Interviewer: The target is chorismate mutase from Sulfobacillus, possibly one domain of it, and the binder is a 63-residue minibinder.
Target sequence: MIRGIRGATTVEQDDAAQILERTQELILEMARVNGVDPEQMSSICFTMTPDLHATFPAEAARKVGWQYVPVICMSELNVPHGLPKTVRVLMQAEMTCAQRDVRHVYQYGAVVLREDLVAADQESQG
Starting binder sequence: DKKMKKFLEKIFNKFNIEVLEVLLKIFLFLKRNTKGEDKQFYFMIYLVVYKVLRRKEIEARAQ

In silico complex, binder last:
Amino acid sequence: MIRGIRGATTVEQDDAAQILERTQELILEMARVNGVDPEQMSSICFTMTPDLHATFPAEAARKVGWQYVPVICMSELNVPHGLPKTVRVLMQAEMTCAQRDVRHVYQYGAVVLREDLVAADQESQG
Amino acid sequence: DKKMKKFLEKIFNKFNIEVLEVLLKIFLFLKRNTKGEDKQFYFMIYLVVYKVLRRKEIEARAQ
Repeated sequence: MIRGIRGATTVEQDDAAQILERTQELILEMARVNGVDPEQMSSICFTMTPDLHATFPAEAARKVGWQYVPVICMSELNVPHGLPKTVRVLMQAEMTCAQRDVRHVYQYGAVVLREDLVAADQESQG
Repeated sequence: DKKMKKFLEKIFNKFNIEVLEVLLKIFLFLKRNTKGEDKQFYFMIYLVVYKVLRRKEIEARAQ
């Protein structure tokens, strides 16, 4: 069955090297924690917020050796209160786990986007 | 470079999955907490460890 894996990261500057470095780190972690190899990936969609334009974040997939995985870059919605300097990733892959058991990955400043962690904290009085 | 990466692959291939997982965390930590050439060096090692670790995980699943 196909599952969607969400990921997000931030950068400190609109810098091609940092965008690619942190996007590589992000997609590698998304794949590893979910036990997914490139052959299981049907597609990866990348977005960047409008304050980023130094490079194509999808090039991170090529840099990590995922030559045949279909990838596309898109502009993220320009919401005034949205988290700035953010790269978001939606990875679609063949997986056997339940939808709720997919491990989504949030790195650097993007940890504020982790809704499942926020919801768990509100339910838990620990 | 590519020759260095291949040499490191041979070294890391001698370790089991559990050790490689620890090494992965160590080099990610070093990459995140350094800058300049040291950061690039640790990131390169992290990528090599990741490649070896992922290959071993796939091989273990196929058995």
Both the structures and the outcomes discussed here are computed by a structure prediction model, not measured, and real binding may differ. The first variant is K31->H/Y50->M, with K31 on the binder's helix 2 and Y50 on its helix 3. How does it fare?

Designer: It is predicted to weaken binding by a large margin, so the starting design stays the best design so far. There, K31 forms salt bridges with the target's E21 and E25 and an H-bond to its Y108, while Y50 lies against the target's L28 and R32 and H-bonds to the backbone of L28. With both mutations the model no longer places the binder with confidence, so there are no new contacts to read. Histidine is a less dependable positive charge than lysine, which may matter beside two glutamates, but this pair cannot say which mutation does the harm.

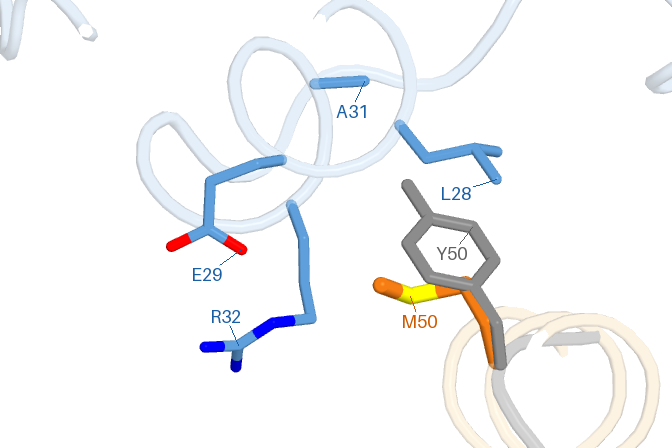
Binder mutation Y50->M near target residues L28, E29, A31 and R32, with the old side chain in gray, the new one in orange and the target in blue; the variant is laid onto the earlier design's pose. Only one of the repeated predictions is pictured each time, with dashes for its possible hydrogen bonds; the discussion ignores those that don't recur across predictions.

Interviewer: Next is E21->D, on the binder's helix 2.

Designer: This one outperforms its parent in silico and becomes the best design so far. The binder's E21 has no steady contact with the target, whereas D21 forms a salt bridge with the target's R32. Around that same arginine, the binder's L53 and R54 gain packing and its E57 gains a salt bridge. The charge is unchanged, so the likely difference is size: the shorter acid seems to suit this spot better.

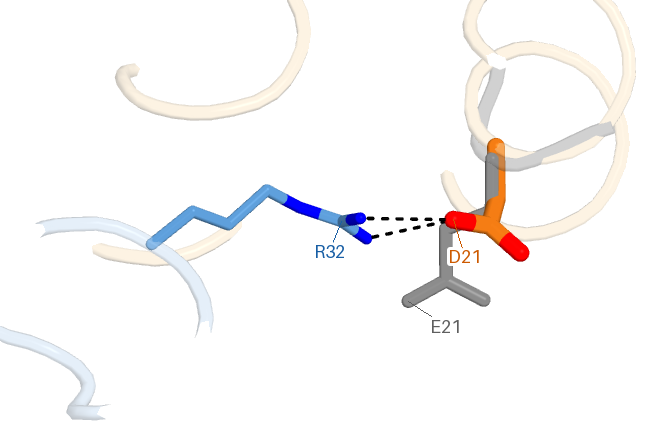
Binder mutation E21->D beside target residue R32.

Interviewer: With D21 kept, the mutation is L47->K, on helix 3.

Designer: Predicted affinity is higher, and K47 is carried forward in the new best design so far. L47 makes only slight contact with the target's Q24 and L28. K47 H-bonds to Q24 and rests more firmly against L28. There is a price elsewhere, as the binder's R54 loses its packing on the target's R32, and R61 loses its contacts with G35 and D37. A plausible reading is that a long, polar side chain can serve both the polar Q24 and the greasy L28.

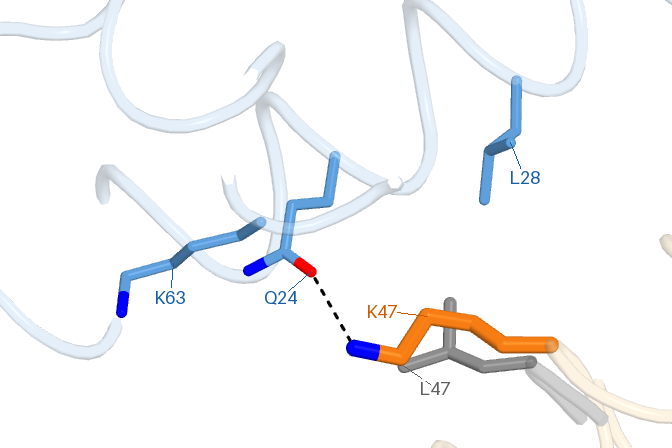
Binder mutation L47->K near target residues Q24, L28 and K63.

Interviewer: Now R32->I/F43->H, one mutation on each of those two helices.

Designer: The pair is far inferior by the score, and the best design so far stands. The binder's R32 has a salt bridge with the target's E25, and it both H-bonds to and stacks against Y108. F43 covers the target's E21 and Q24. The variant has no reliable pose, so its own contacts are unknown. Isoleucine cannot carry the charge that pairs with E25, a likely part of the loss, though the histidine at position 43 may share the blame.

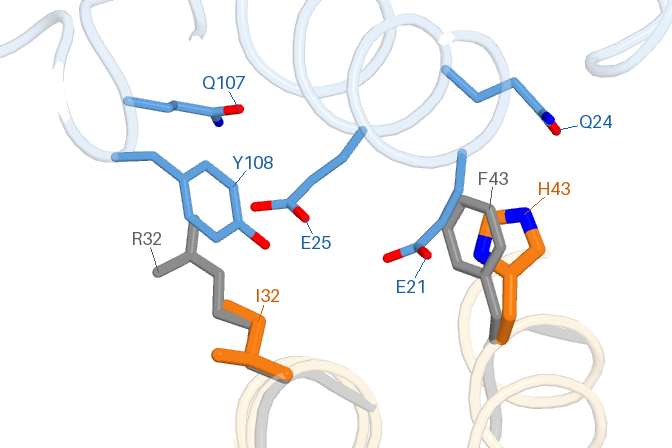
Binder mutations R32->I and F43->H near target residues E21, Q24, E25, Q107 and Y108, with the variant laid onto the earlier design's pose.

Interviewer: Y50 comes up again, this time alone, as Y50->L.

Designer: The score hardly moves, so the mutation is not carried forward. L50 still packs against the target's L28 and R32, but it cannot make the H-bonds that Y50 makes to their backbones. The binder's D21 also loses its salt bridge with the target's R32, and I58 its contact with D37, while F43 gains contact with E25. Perhaps the greasy contact matters more here than the hydroxyl.

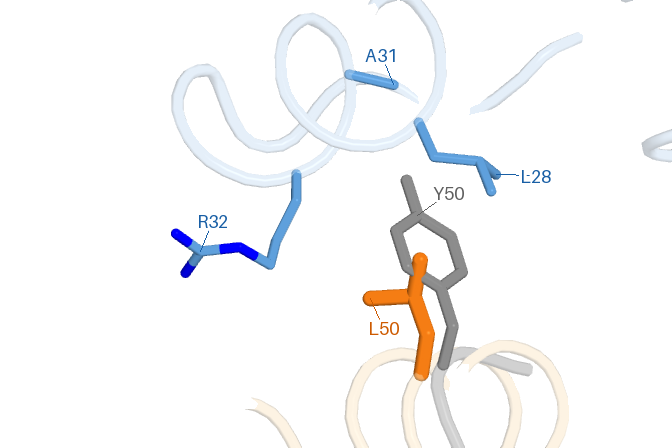
Binder mutation Y50->L near target residues L28, A31 and R32.

Interviewer: Then K39->S, also on helix 3.

Designer: It is predicted to weaken binding, and K39 stays. That lysine lies along the target's E21 and forms a salt bridge with it. S39 reaches nothing steadily, and the binder's K31 loses its own salt bridge with E21 as well. Serine is short and uncharged, so an acidic neighbor probably goes unanswered.

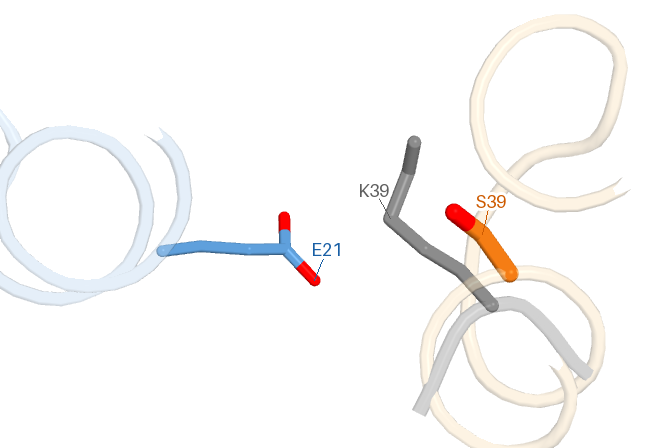
Binder mutation K39->S beside target residue E21.

Interviewer: And K39->Q, which keeps more of the length?

Designer: That variant also underperforms in silico, and the lysine remains. Q39 still packs against the target's E21, but the salt bridge is gone. F43 picks up contact with E25, which does not make up the difference. Since the packing survives, the missing positive charge is the likeliest cause.

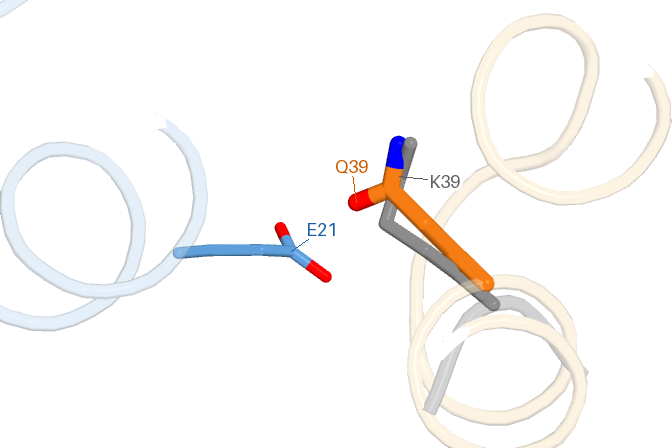
Binder mutation K39->Q beside target residue E21.

Interviewer: The next variant is D21->R/F43->Y.

Designer: It is predicted to destabilize the complex severely, so neither mutation is kept. D21 pairs with the target's R32, and R21 instead brings a like charge close to it. Y43 gains an H-bond to the target's Q24 but gives up the packing that F43 has on E21 and Q24. The binder's K39 and K47 lose contacts too. Repulsion between the two arginines is a reasonable suspect, but the two mutations are not separated.

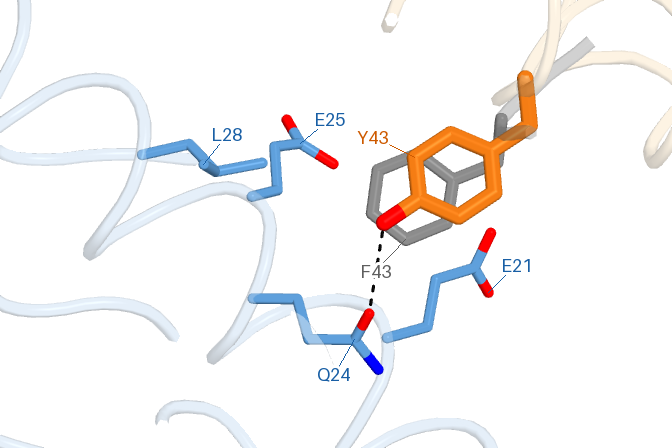
Binder mutation F43->Y near target residues E21, Q24, E25 and L28.

Interviewer: Toward the far end of helix 3, R54->F.

Designer: Predicted affinity is essentially unchanged, and R54 stays for now. It H-bonds to the backbone of the target's G35, packs there, and forms a salt bridge with D37. F54 trades those polar contacts for broad packing over R32, G35, V36 and D37. The gain in greasy surface may roughly offset the lost charge pairing.

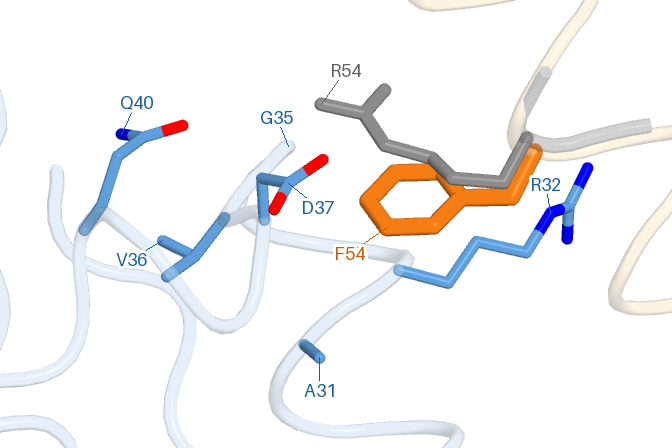
Binder mutation R54->F near target residues A31, R32, G35, V36, D37 and Q40.

Interviewer: The same position appears in R54->M/I58->K.

Designer: This pair is superior by the score, and both mutations join the best design so far. M54 leaves G35 and D37 and packs on the target's R32 instead. K58 keeps the contact that I58 has with D37 and adds a salt bridge to it. An opposite charge facing D37 probably helps, and it takes over a pairing that R54 used to provide. How much each mutation contributes remains open.

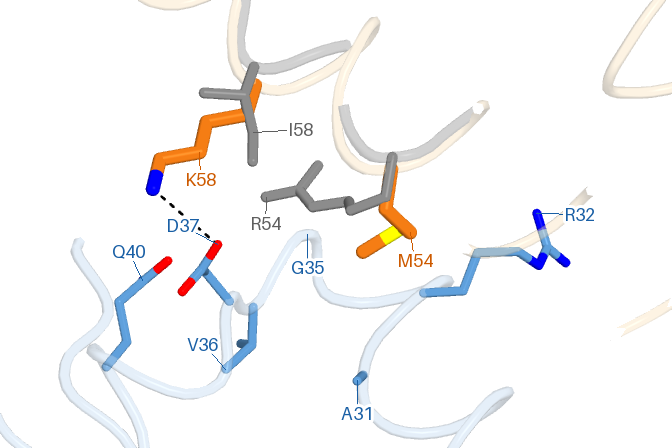
Binder mutations R54->M and I58->K near target residues A31, R32, G35, V36, D37 and Q40.

Interviewer: Building on that, F43->S.

Designer: Binding is predicted to be much weaker, and F43 is retained. The phenylalanine covers the target's E21 and Q24, while S43 has no steady contact at all. The binder's K31 and K47 also lose packing, on E21 and L28 respectively, and new contacts from R61 to G35 do not compensate. This is a single mutation, so the loss traces to position 43, most likely because serine is too small to fill the space of an aromatic ring.

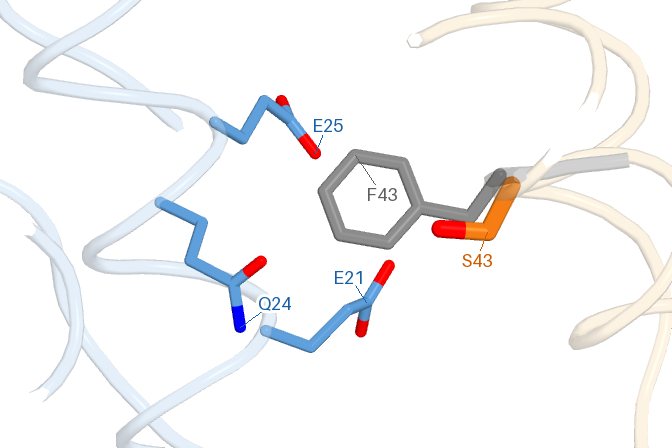
Binder mutation F43->S near target residues E21, Q24 and E25.

Interviewer: What about K31->A on helix 2?

Designer: It is inferior by the score, so K31 stays. The lysine packs against the target's E21 and forms salt bridges with both E21 and E25. A31 touches nothing steadily, and a new contact between the binder's Y46 and the target's L28 is not enough. Alanine has neither the reach nor the charge to answer two acids, which probably explains the loss.

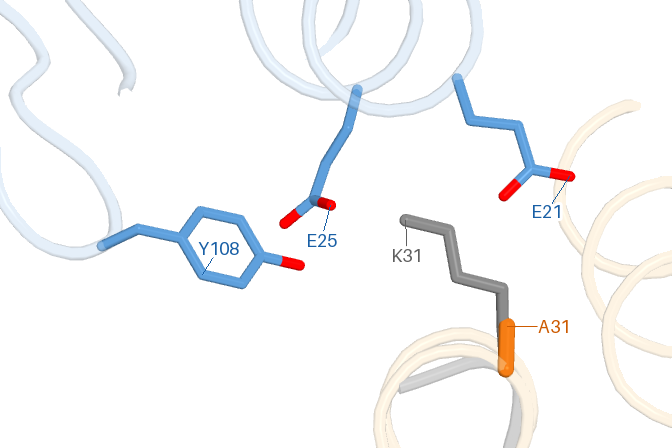
Binder mutation K31->A near target residues E21, E25 and Y108.

Interviewer: Now R32->Y/K47->F, two aromatic replacements.

Designer: The drop in predicted affinity is large, and the best design so far is unchanged. R32 bridges to the target's E25 and engages Y108, and K47 H-bonds to Q24 while lying on L28. The model finds no trustworthy placement for the variant. Both mutations remove a positive charge from a binder face that meets acidic residues, a likely problem, but the pair alone does not apportion the damage.

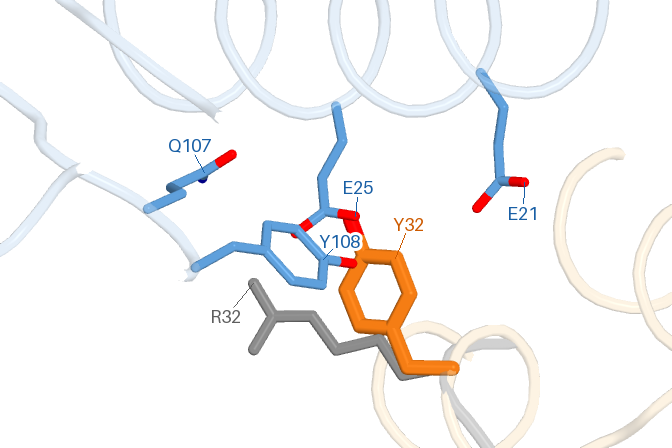
Binder mutation R32->Y near target residues E21, E25, Q107 and Y108, with the variant laid onto the earlier design's pose.

Interviewer: Back to position 39, with K39->V.

Designer: The variant is predicted to bind less well, so the lysine is kept again. V39 only grazes the target's E21, and the salt bridge disappears. Valine is shorter than lysine and has no charge, so it offers little to an acid.

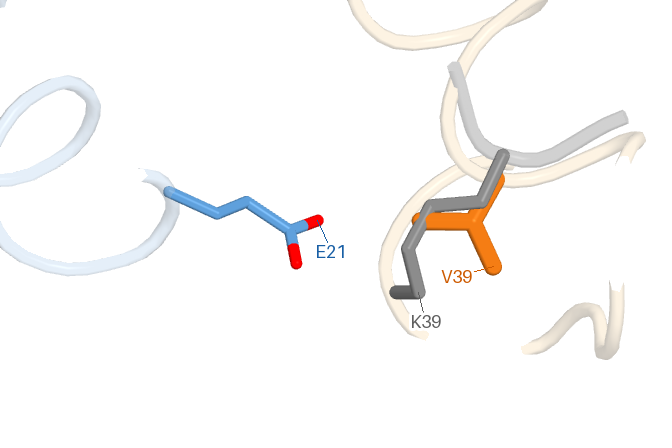
Binder mutation K39->V beside target residue E21.

Interviewer: Near the end of helix 3 there is R61->K.

Designer: It neither gains nor loses appreciably in silico, and R61 remains. The arginine has only a marginal contact with the target's G35, while K61 H-bonds to that residue's backbone. The charge is the same, and the extra H-bond does not show up in the ranking, so this edge position may simply matter little.

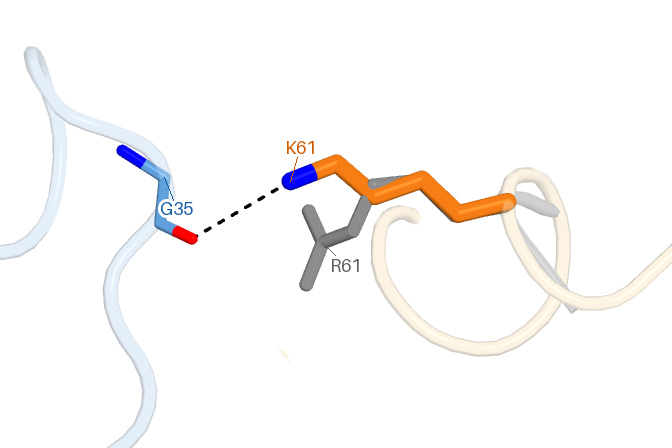
Binder mutation R61->K beside target residue G35.

Interviewer: And L24->V, on helix 2?

Designer: Predicted affinity is lower, and L24 stays. The leucine packs on the target's R32, whereas V24 makes only slight contact with it. Valine is smaller, and that lost reach is the probable reason.

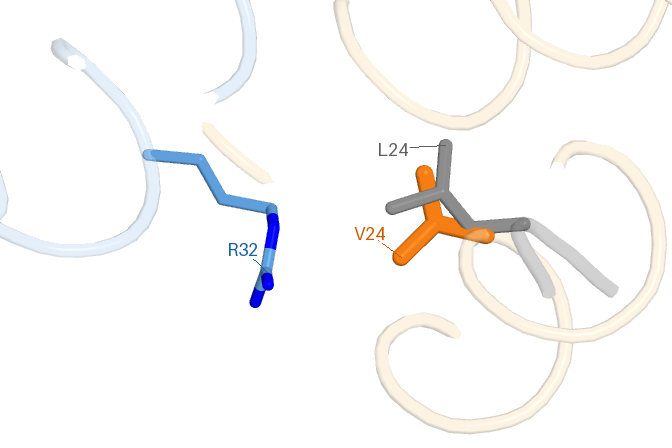
Binder mutation L24->V beside target residue R32.

Interviewer: R32->Y now appears without a partner.

Designer: On its own it is still predicted to destabilize the complex badly, so R32 is kept. The arginine's salt bridge with the target's E25 and its contacts with Y108 have no confident replacement, because the variant's pose is unreliable. Tyrosine is aromatic but uncharged, and it probably cannot stand in for the pairing with E25. This shows that the mutation is enough to cause a large loss without any change at K47.

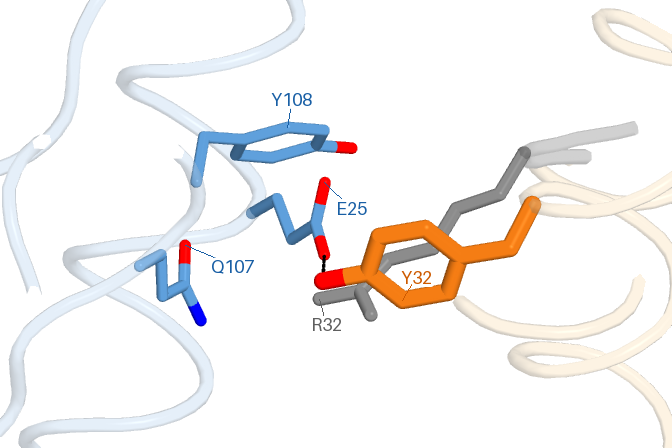
Binder mutation R32->Y near target residues E25, Q107 and Y108.

Interviewer: Next, R32->H/F43->E.

Designer: It underperforms by a wide margin, and neither mutation is adopted. Once more the model settles on no dependable pose. E43 would put a negative charge where F43 covers the target's E21, so repulsion is a fair guess. H32 may also be a poor substitute for arginine's charge, and the two effects cannot be told apart here.

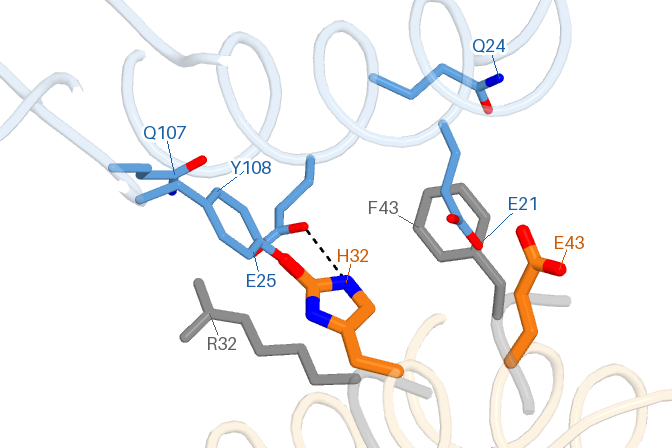
Binder mutations R32->H and F43->E near target residues E21, Q24, E25, Q107 and Y108.

Interviewer: And K39->I?

Designer: This is another predicted loss, and K39 stays. I39 still packs against the target's E21, and F43 gains contact with E25, but the salt bridge is missing. As with glutamine, contact without charge appears insufficient.

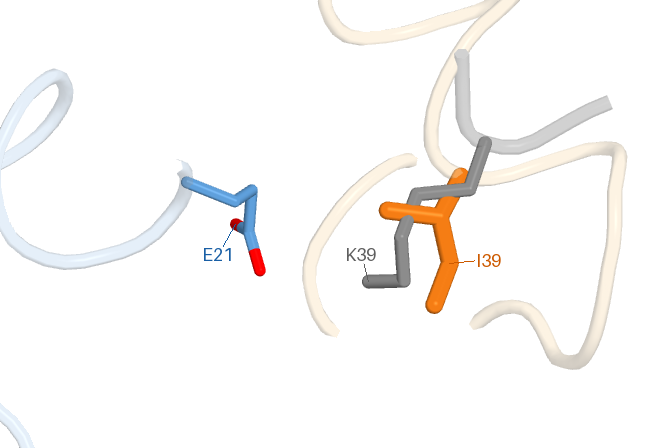
Binder mutation K39->I beside target residue E21.

Interviewer: Which design stands at the end?

Designer: The best overall carries E21->D, L47->K, R54->M and I58->K, and it is predicted to bind far better than the starting design.
Best binder sequence: DKKMKKFLEKIFNKFNIEVLDVLLKIFLFLKRNTKGEDKQFYFMIYKVVYKVLMRKEKEARAQ

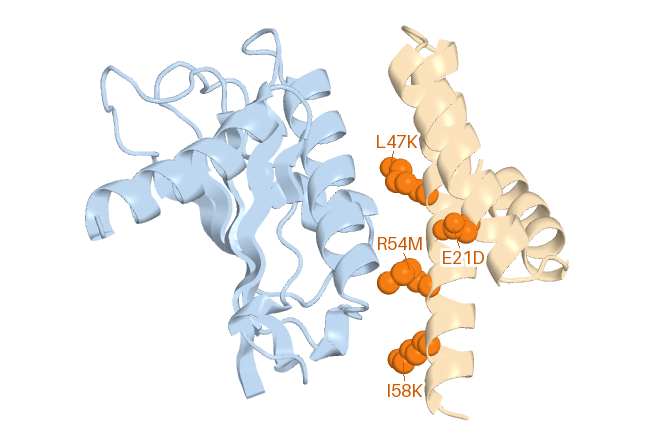
The whole complex, with the target in pale blue, the binder in pale orange, and the side chains that differ from the start as orange spheres.

Interviewer: So what does this target want from a binder?

Designer: The predictions favor positive charge facing the target's acidic helix residues. K31 and K39 answer E21, and K31 and R32 answer E25. At position 39, serine, glutamine, valine and isoleucine all lose, even when packing survives, so the charge seems to be what counts. R32 looks least replaceable: tyrosine alone is very costly.

Between those charges, position 43 wants a greasy aromatic ring over E21 and Q24. Serine there is a large loss, and tyrosine, histidine and glutamate appear only in losing pairs, so their own effects are less certain. L24 should keep its size against the target's R32. Position 47 favors lysine, which reaches both Q24 and L28.

Farther along, K58 facing D37 and M54 against the target's R32 are favored together, without a verdict on either alone. Position 21 favors aspartate over glutamate, although its salt bridge with the target's R32 is not among the steady contacts of the best design's complex. Positions 50 and 61 tolerate the single changes to leucine and lysine. What to avoid is trimming or neutralizing the lysines that face E21 and E25, shrinking F43, and, more tentatively, placing positive charge at position 21 near the target's R32.